A loop glycine, with no side chain to cover its backbone, lies beneath a phenylalanine, a tryptophan and an arginine of the starting nanobody (VHH). It belongs to the target, bacterial integration host factor subunit alpha. All structures and outcomes here are computed predictions about the interface, not measurements.

Target sequence: MTKLEVATTLRERTGLSQKQALECVEIFLDSVKESLKAGEKVSLVGFGTFYLKEKNERKGRNPRTGEQIMIPAKSIVSFKPGKEFREQVNGEV

Starting nanobody: EVQLVESGGGLVQAGGSLRLSCVASGISIKDAFLAWYRQPPGNERDWVATISSSETYYADSVKGRFTVSRDNAKNTLYLQMNSLEPEDTATYYCWDRKNDIWGQGTLVTVSS

A model of the two together, with the target as the first chain:
Amino acid sequence: MTKLEVATTLRERTGLSQKQALECVEIFLDSVKESLKAGEKVSLVGFGTFYLKEKNERKGRNPRTGEQIMIPAKSIVSFKPGKEFREQVNGEV
Amino acid sequence: EVQLVESGGGLVQAGGSLRLSCVASGISIKDAFLAWYRQPPGNERDWVATISSSETYYADSVKGRFTVSRDNAKNTLYLQMNSLEPEDTATYYCWDRKNDIWGQGTLVTVSS
Repeated sequence: MTKLEVATTLRERTGLSQKQALECVEIFLDSVKESLKAGEKVSLVGFGTFYLKEKNERKGRNPRTGEQIMIPAKSIVSFKPGKEFREQVNGEV
Repeated sequence: EVQLVESGGGLVQAGGSLRLSCVASGISIKDAFLAWYRQPPGNERDWVATISSSETYYADSVKGRFTVSRDNAKNTLYLQMNSLEPEDTATYYCWDRKNDIWGQGTLVTVSS
């Protein structure tokens, strides 16, 4: 399912134009990105939480050569599904 | 005790430059997720810039004019502000995400 197909679903269920529906999807996605860049989480009740996870610098090894390497500190976009989401998709109670 | 102290604010004319400092104590800023926010008079606090362990981010309104950086030896976060506009007038705060600690702020006034 693509961004355009999500917008089409939104249009079919609301009465927005295709252009308006796509704009709504883009505003939502951009709002998530902006919030994470600002250091905030995006917590959607009944769905889950988007957040930036910080990973520290650490030692590692090149699996091909065995040489010690430094794995740099890194900021990673992450999503934690909420309980309701997990139950509805995974079938767990 | 974790503390953040901002300084470097003042009065500057439009088109001018200013560098803000945020000195941290009780934490190391190395690899920390730190941000600058600003509160214009009579308005809500707005995000300005972030420095994470690996990236820098800027609000669209300041991109290309402001630069965030850190000096690990001085345990200090900086905000270099260039091409200042009257709309940049605000109290500027630094924020440490991990501990949810704010500084007390430093006032920047940009006159036309």

That glycine is Gly39, and the binder residues over it are Phe33 in CDR1 and Trp95 and Arg97 in CDR3. Beside it, the binder's Tyr37, Trp47, Thr50 and Tyr57 hold the end of a target helix at Lys37 and Ala38. The site continues across the target's strand residues Leu52, Glu54, Lys74 and Ser75. The starting design is the first lead.

Introduced into the current lead, F33Q+Y57W produces a large predicted loss in binding. Binder Phe33 had rested on target Gly39, Leu52 and Glu54, and binder Tyr57 on target Lys37. The mutant cannot be placed reliably. Polar glutamine may be a poor replacement for a flat, nonpolar ring, but the two substitutions are not separated.

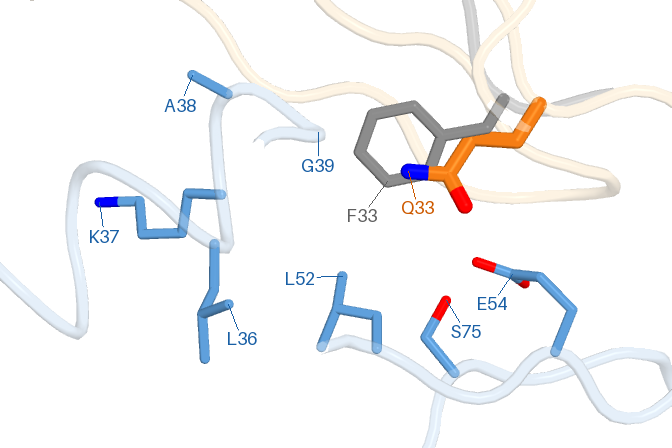
F33Q near target Gly39, Leu52 and Glu54, with the old side chain gray, the new one orange and target residues blue. Dashes in these pictures mark polar contacts in a single prediction; only those that persist from model to model count as bonds in the text.

S54T+R97G is probably a much worse binder, as modelled. In the lead, Ser54 of CDR2 hydrogen-bonds to the target's Ser75 backbone, while Arg97 bonds to the target's Leu52 backbone and forms a salt bridge with its Glu54. No dependable pose emerges, plausibly because glycine removes the arginine side chain altogether.

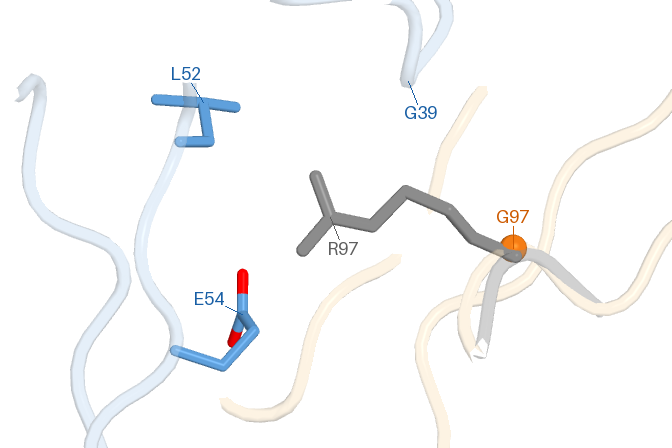
R97G, laid onto the earlier pose, beside target Gly39, Leu52 and Glu54.

With F33Y+S54D, predicted binding weakens sharply. Tyrosine adds a hydroxyl to the ring lying on target Gly39 and Leu52, and aspartate puts a charge beside target Lys74. Burying that hydroxyl could be costly, though there is no trustworthy pose to confirm it.

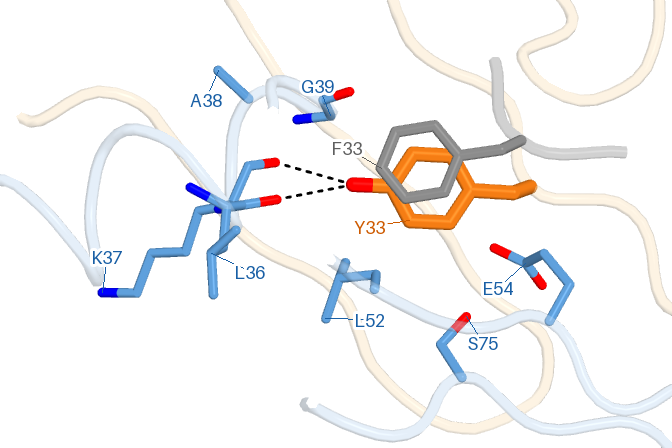
F33Y among target Ala38, Gly39, Leu52 and Glu54.

In the current lead, A35I+S53L produces a loss in computed binding. Binder position 35 only grazes the target with either side chain. Binder Leu53 lies against target Glu54, Ala73 and Lys74, but lacks serine's hydrogen bonds to Glu54 and the Lys74 backbone. Nonpolar bulk seems a poor trade for those bonds.

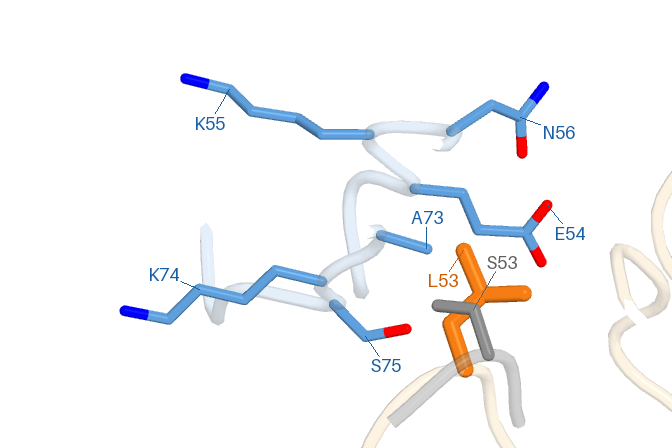
S53L beside target Glu54, Ala73, Lys74 and Ser75.

D31F+R97K is predicted to be a worse binder. Binder Phe31 removes aspartate's like-charge encounter with target Glu57 but gives up its contact with Ala73. Binder Lys97 still touches target Gly39, without the Leu52 hydrogen bond or Glu54 salt bridge, suggesting that charge alone cannot replace arginine's branched head. Binder Ser53 also loses its bond to target Lys74.

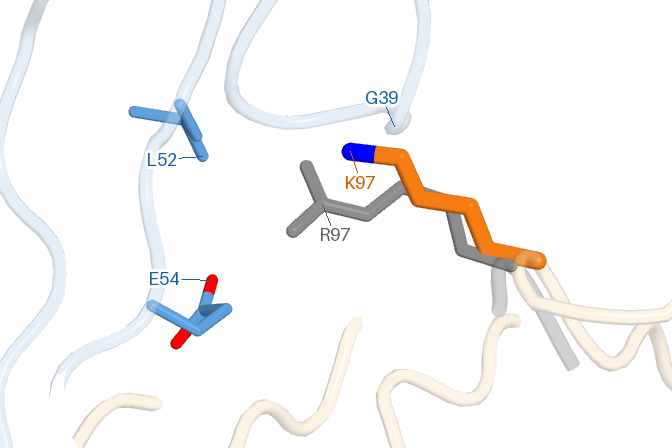
R97K facing target Gly39, Leu52 and Glu54.

With S53N+W95Y, modelled binding falls steeply. Binder Ser53 had bonded to target Glu54 and Lys74, and binder Trp95 had covered target Gly39. A smaller ring may cover the glycine less well, but the mutant has no reliable placement and either substitution could be responsible.

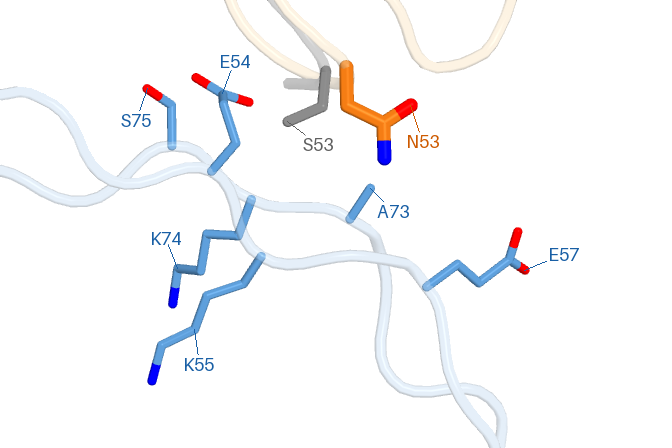
S53N, overlaid on the earlier pose, near target Glu54, Ala73 and Lys74.

Added to the current lead, S54D+Y57W produces a predicted gain in binding, and both substitutions carry forward. Binder Asp54 keeps serine's contact with target Lys74 and its bond to the Ser75 backbone, and its charge may complement the lysine. Binder Trp57 stays on target Lys37 while its larger ring also reaches Leu52. Either could supply the gain. Aspartate's acceptability here points toward F33Y in the earlier F33Y+S54D loss.

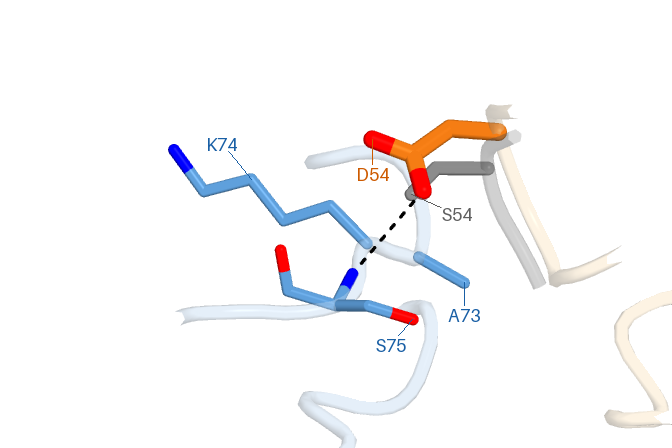
S54D alongside target Ala73, Lys74 and Ser75.

S53K+D54E is probably a far worse binder, by prediction. Both binder positions lose their hydrogen bonds to the target backbone at Lys74 and Ser75. The new lysine meets target Pro72 instead, and the glutamate only brushes Ala73. Binder Lys30 also loses its salt bridge to target Glu57, so the disturbance appears to spread beyond CDR2.

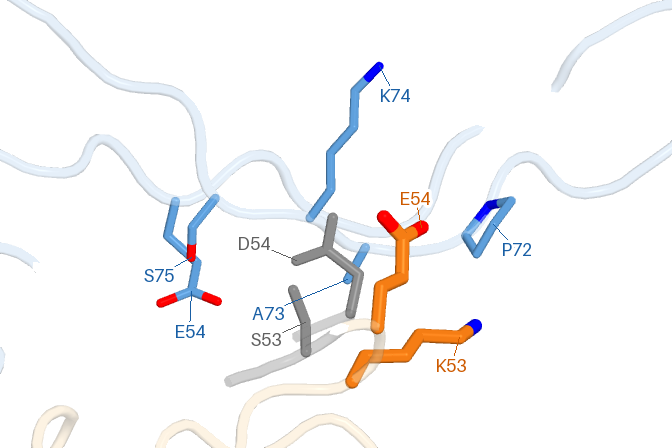
S53K+D54E near target Pro72, Ala73, Lys74 and Ser75.

With S52K+D54S, expected binding weakens greatly. Binder position 52 hardly reaches target Ser75 before or after, yet the restored Ser54 makes no lasting contact, and binder Ser53 lets go of target Ala73 and Lys74. Since Ser54 bonded to the target in the starting design, the bulky lysine may be displacing the loop.

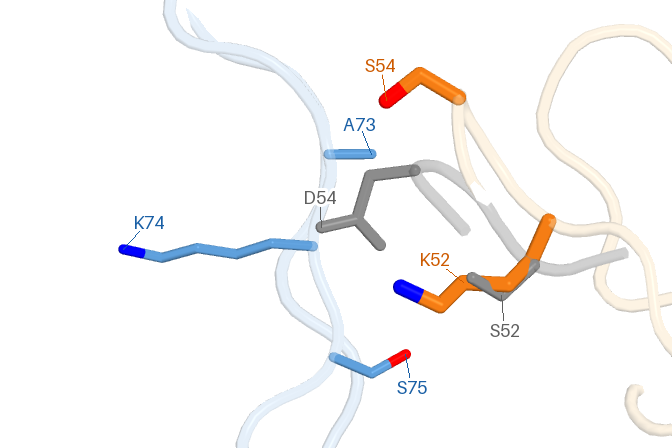
S52K+D54S beside target Ala73, Lys74 and Ser75.

Introduced into the current lead, S53Q+D54R produces a gain in modelled binding, and this mutant becomes the lead. Binder Gln53 trades the backbone bond to target Lys74 for hydrogen bonds to Glu54 and Ser75, while resting on Ala73 and Lys74. Binder Arg54 bonds to the target backbone at Pro72 and Ala73 in place of Ser75. These bonds apparently outweigh its closeness to positively charged target Lys74. Elsewhere, binder Arg97 gains a bond to the target's Gly39 backbone, and binder Trp57 leaves target Leu52.

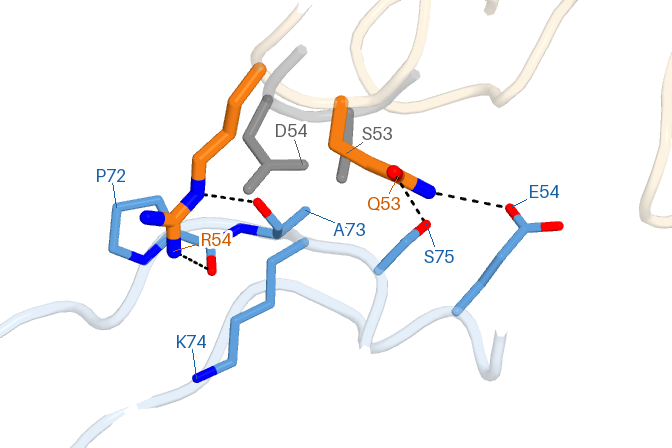
S53Q+D54R with target Glu54 and Pro72 through Ser75.

R97K+K98T is computed to be a much worse binder. Binder Lys97 retains only contact with target Gly39, losing the backbone bonds to Gly39 and Leu52 and the Glu54 salt bridge. Binder Gln53 also loses its bond to target Ser75. The binder's Lys98 was marginal and Thr98 makes no steady contact, so the missing arginine is the likelier cause.

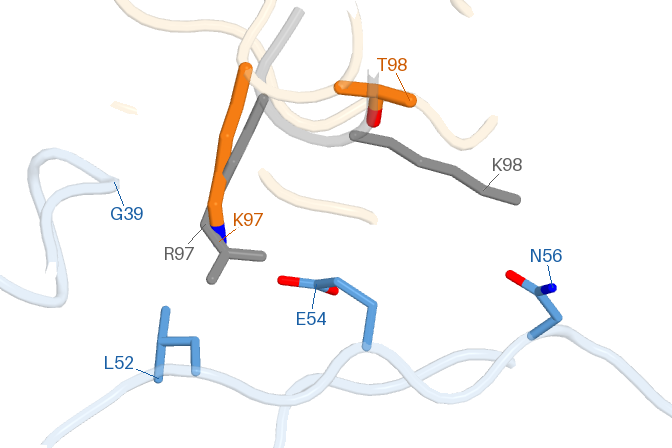
R97K+K98T near target Gly39, Leu52, Glu54 and Asn56.

With D31S+W95V, predicted binding drops heavily. Binder Asp31 had touched target Ala73, close to the like charge of Glu57, and serine removes that charge. Valine, however, offers little of tryptophan's broad face to target Gly39, which may explain why no convincing pose is found.

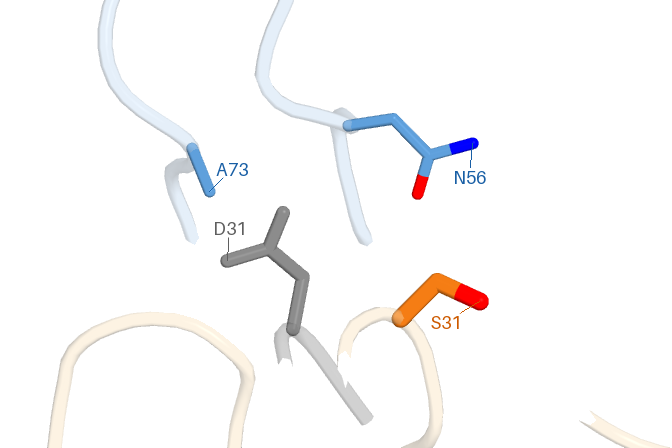
D31S beside target Asn56 and Ala73.

Placed in the current lead, D31Y+W95L produces a large loss in expected binding. The same contacts with target Ala73 and Gly39 are at stake, and again the pose is uncertain. Leucine keeps binder position 95 hydrophobic, hinting that tryptophan's shape matters, although Trp95 is never replaced alone.

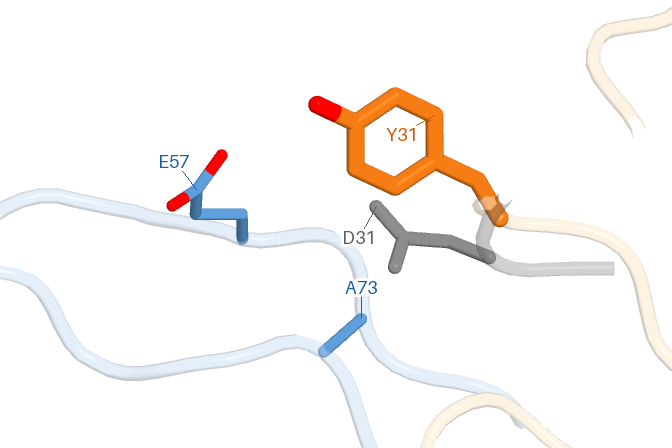
D31Y, laid onto the earlier pose, near target Glu57 and Ala73.

D31E+F33Y is probably a far worse binder, as computed. Glutamate lengthens the binder's acid near target Glu57, and tyrosine adds a hydroxyl by target Gly39 and Leu52. No credible pose results. Both mutants containing Tyr33 fare badly, which suggests little tolerance for added polarity there.

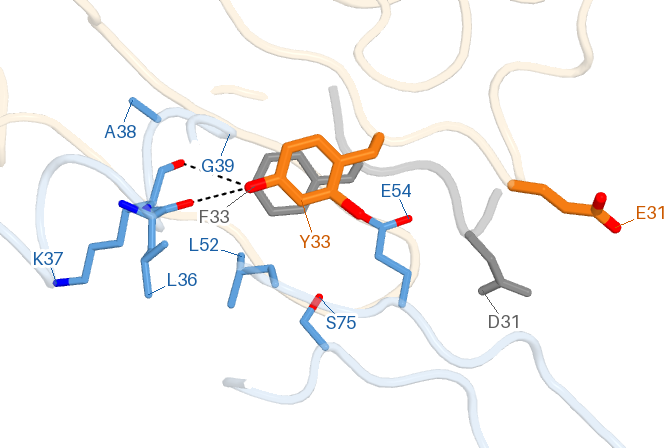
D31E+F33Y with target Gly39, Leu52, Glu54 and Ser75.

With W57E+K98G, modelled binding weakens severely. Binder Trp57 had lain against target Lys37, while binder Lys98 only skimmed target Glu54 and Asn56. Glutamate could in principle pair with Lys37, but the mutant has no settled placement. Lost aromatic surface or a more flexible CDR3 could account for this.

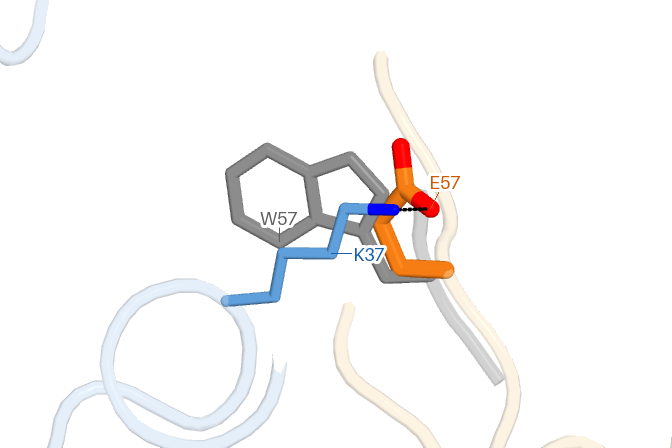
W57E next to target Lys37.

Introduced into the current lead, A35R+R54I produces a large predicted loss in binding. The nanobody adopts a different pose. Binder position 35, formerly just brushing target Ala38, now forms a salt bridge with Glu54 and a hydrogen bond to Ser75. Binder Ile54 lies on target Lys41 and Tyr51, with the Pro72 and Ala73 bonds gone. The new contacts apparently do not repay the rearrangement.

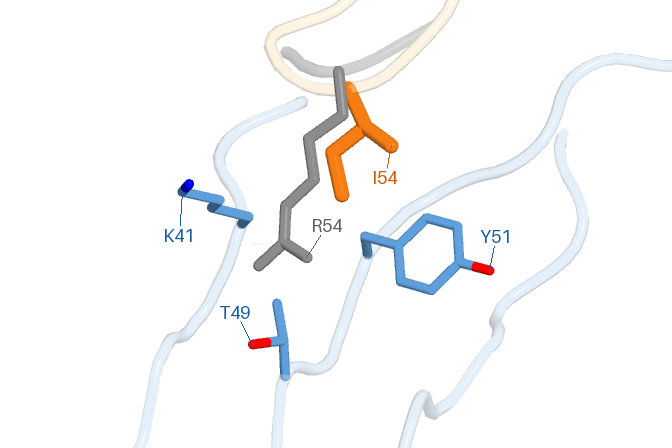
R54I, with the old binder laid onto the new pose, near target Lys41, Thr49 and Tyr51.

A35W+R97I is expected to be a much worse binder. Isoleucine's side chain cannot reproduce binder Arg97's bonds to target Gly39, Leu52 and Glu54, and tryptophan may crowd the space near target Ala38. Without a reliable pose, both explanations remain inferences.

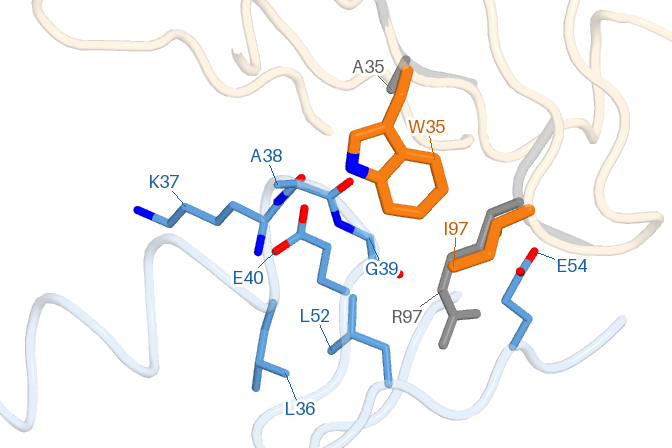
A35W+R97I, overlaid on the earlier pose, among target Ala38, Gly39, Leu52 and Glu54.

The best design overall carries S53Q+S54R+Y57W relative to the start. It is predicted to bind better than the starting nanobody, with moderate confidence in its modelled interface.

Final nanobody: EVQLVESGGGLVQAGGSLRLSCVASGISIKDAFLAWYRQPPGNERDWVATISQRETWYADSVKGRFTVSRDNAKNTLYLQMNSLEPEDTATYYCWDRKNDIWGQGTLVTVSS

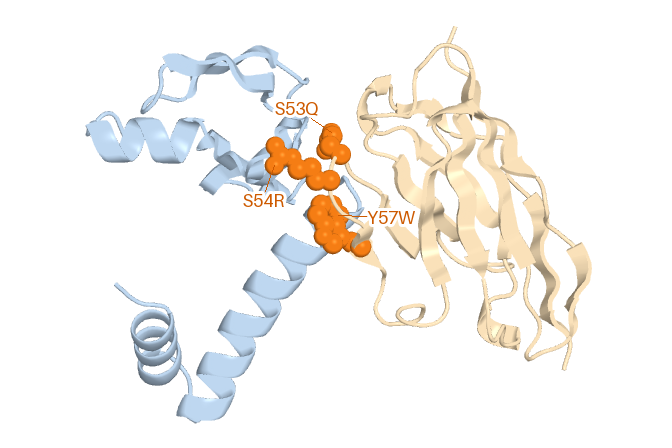
The whole final complex, with the target pale blue, the binder pale orange and side chains that differ from the start as orange spheres.

The predictions favor a binder that covers target Gly39 with flat side chains and hydrogen-bonds to the exposed backbone nearby. That means keeping the binder's Phe33 and Trp95, along with Arg97, which links target Gly39, Leu52 and Glu54 as lysine does not. At the helix end around target Lys37 and Ala38, they favor binder Trp57, beside the untested Tyr37, Trp47 and Thr50. In CDR2 they favor polar side chains that bond to the target between Pro72 and Ser75, best of all Gln53 with Arg54. Both aspartate and arginine appear in gains at binder position 54, so backbone bonding seems to matter more there than charge.

The predictions disfavor mutants with bulk at binder positions 35 or 52, added polarity at 33, smaller side chains at 95 or an acid at 57. No mutant that replaces binder Asp31 improves, despite the like charge nearby. Because every substitution comes paired with another, these preferences are firmest where they recur, at binder positions 33, 95 and 97.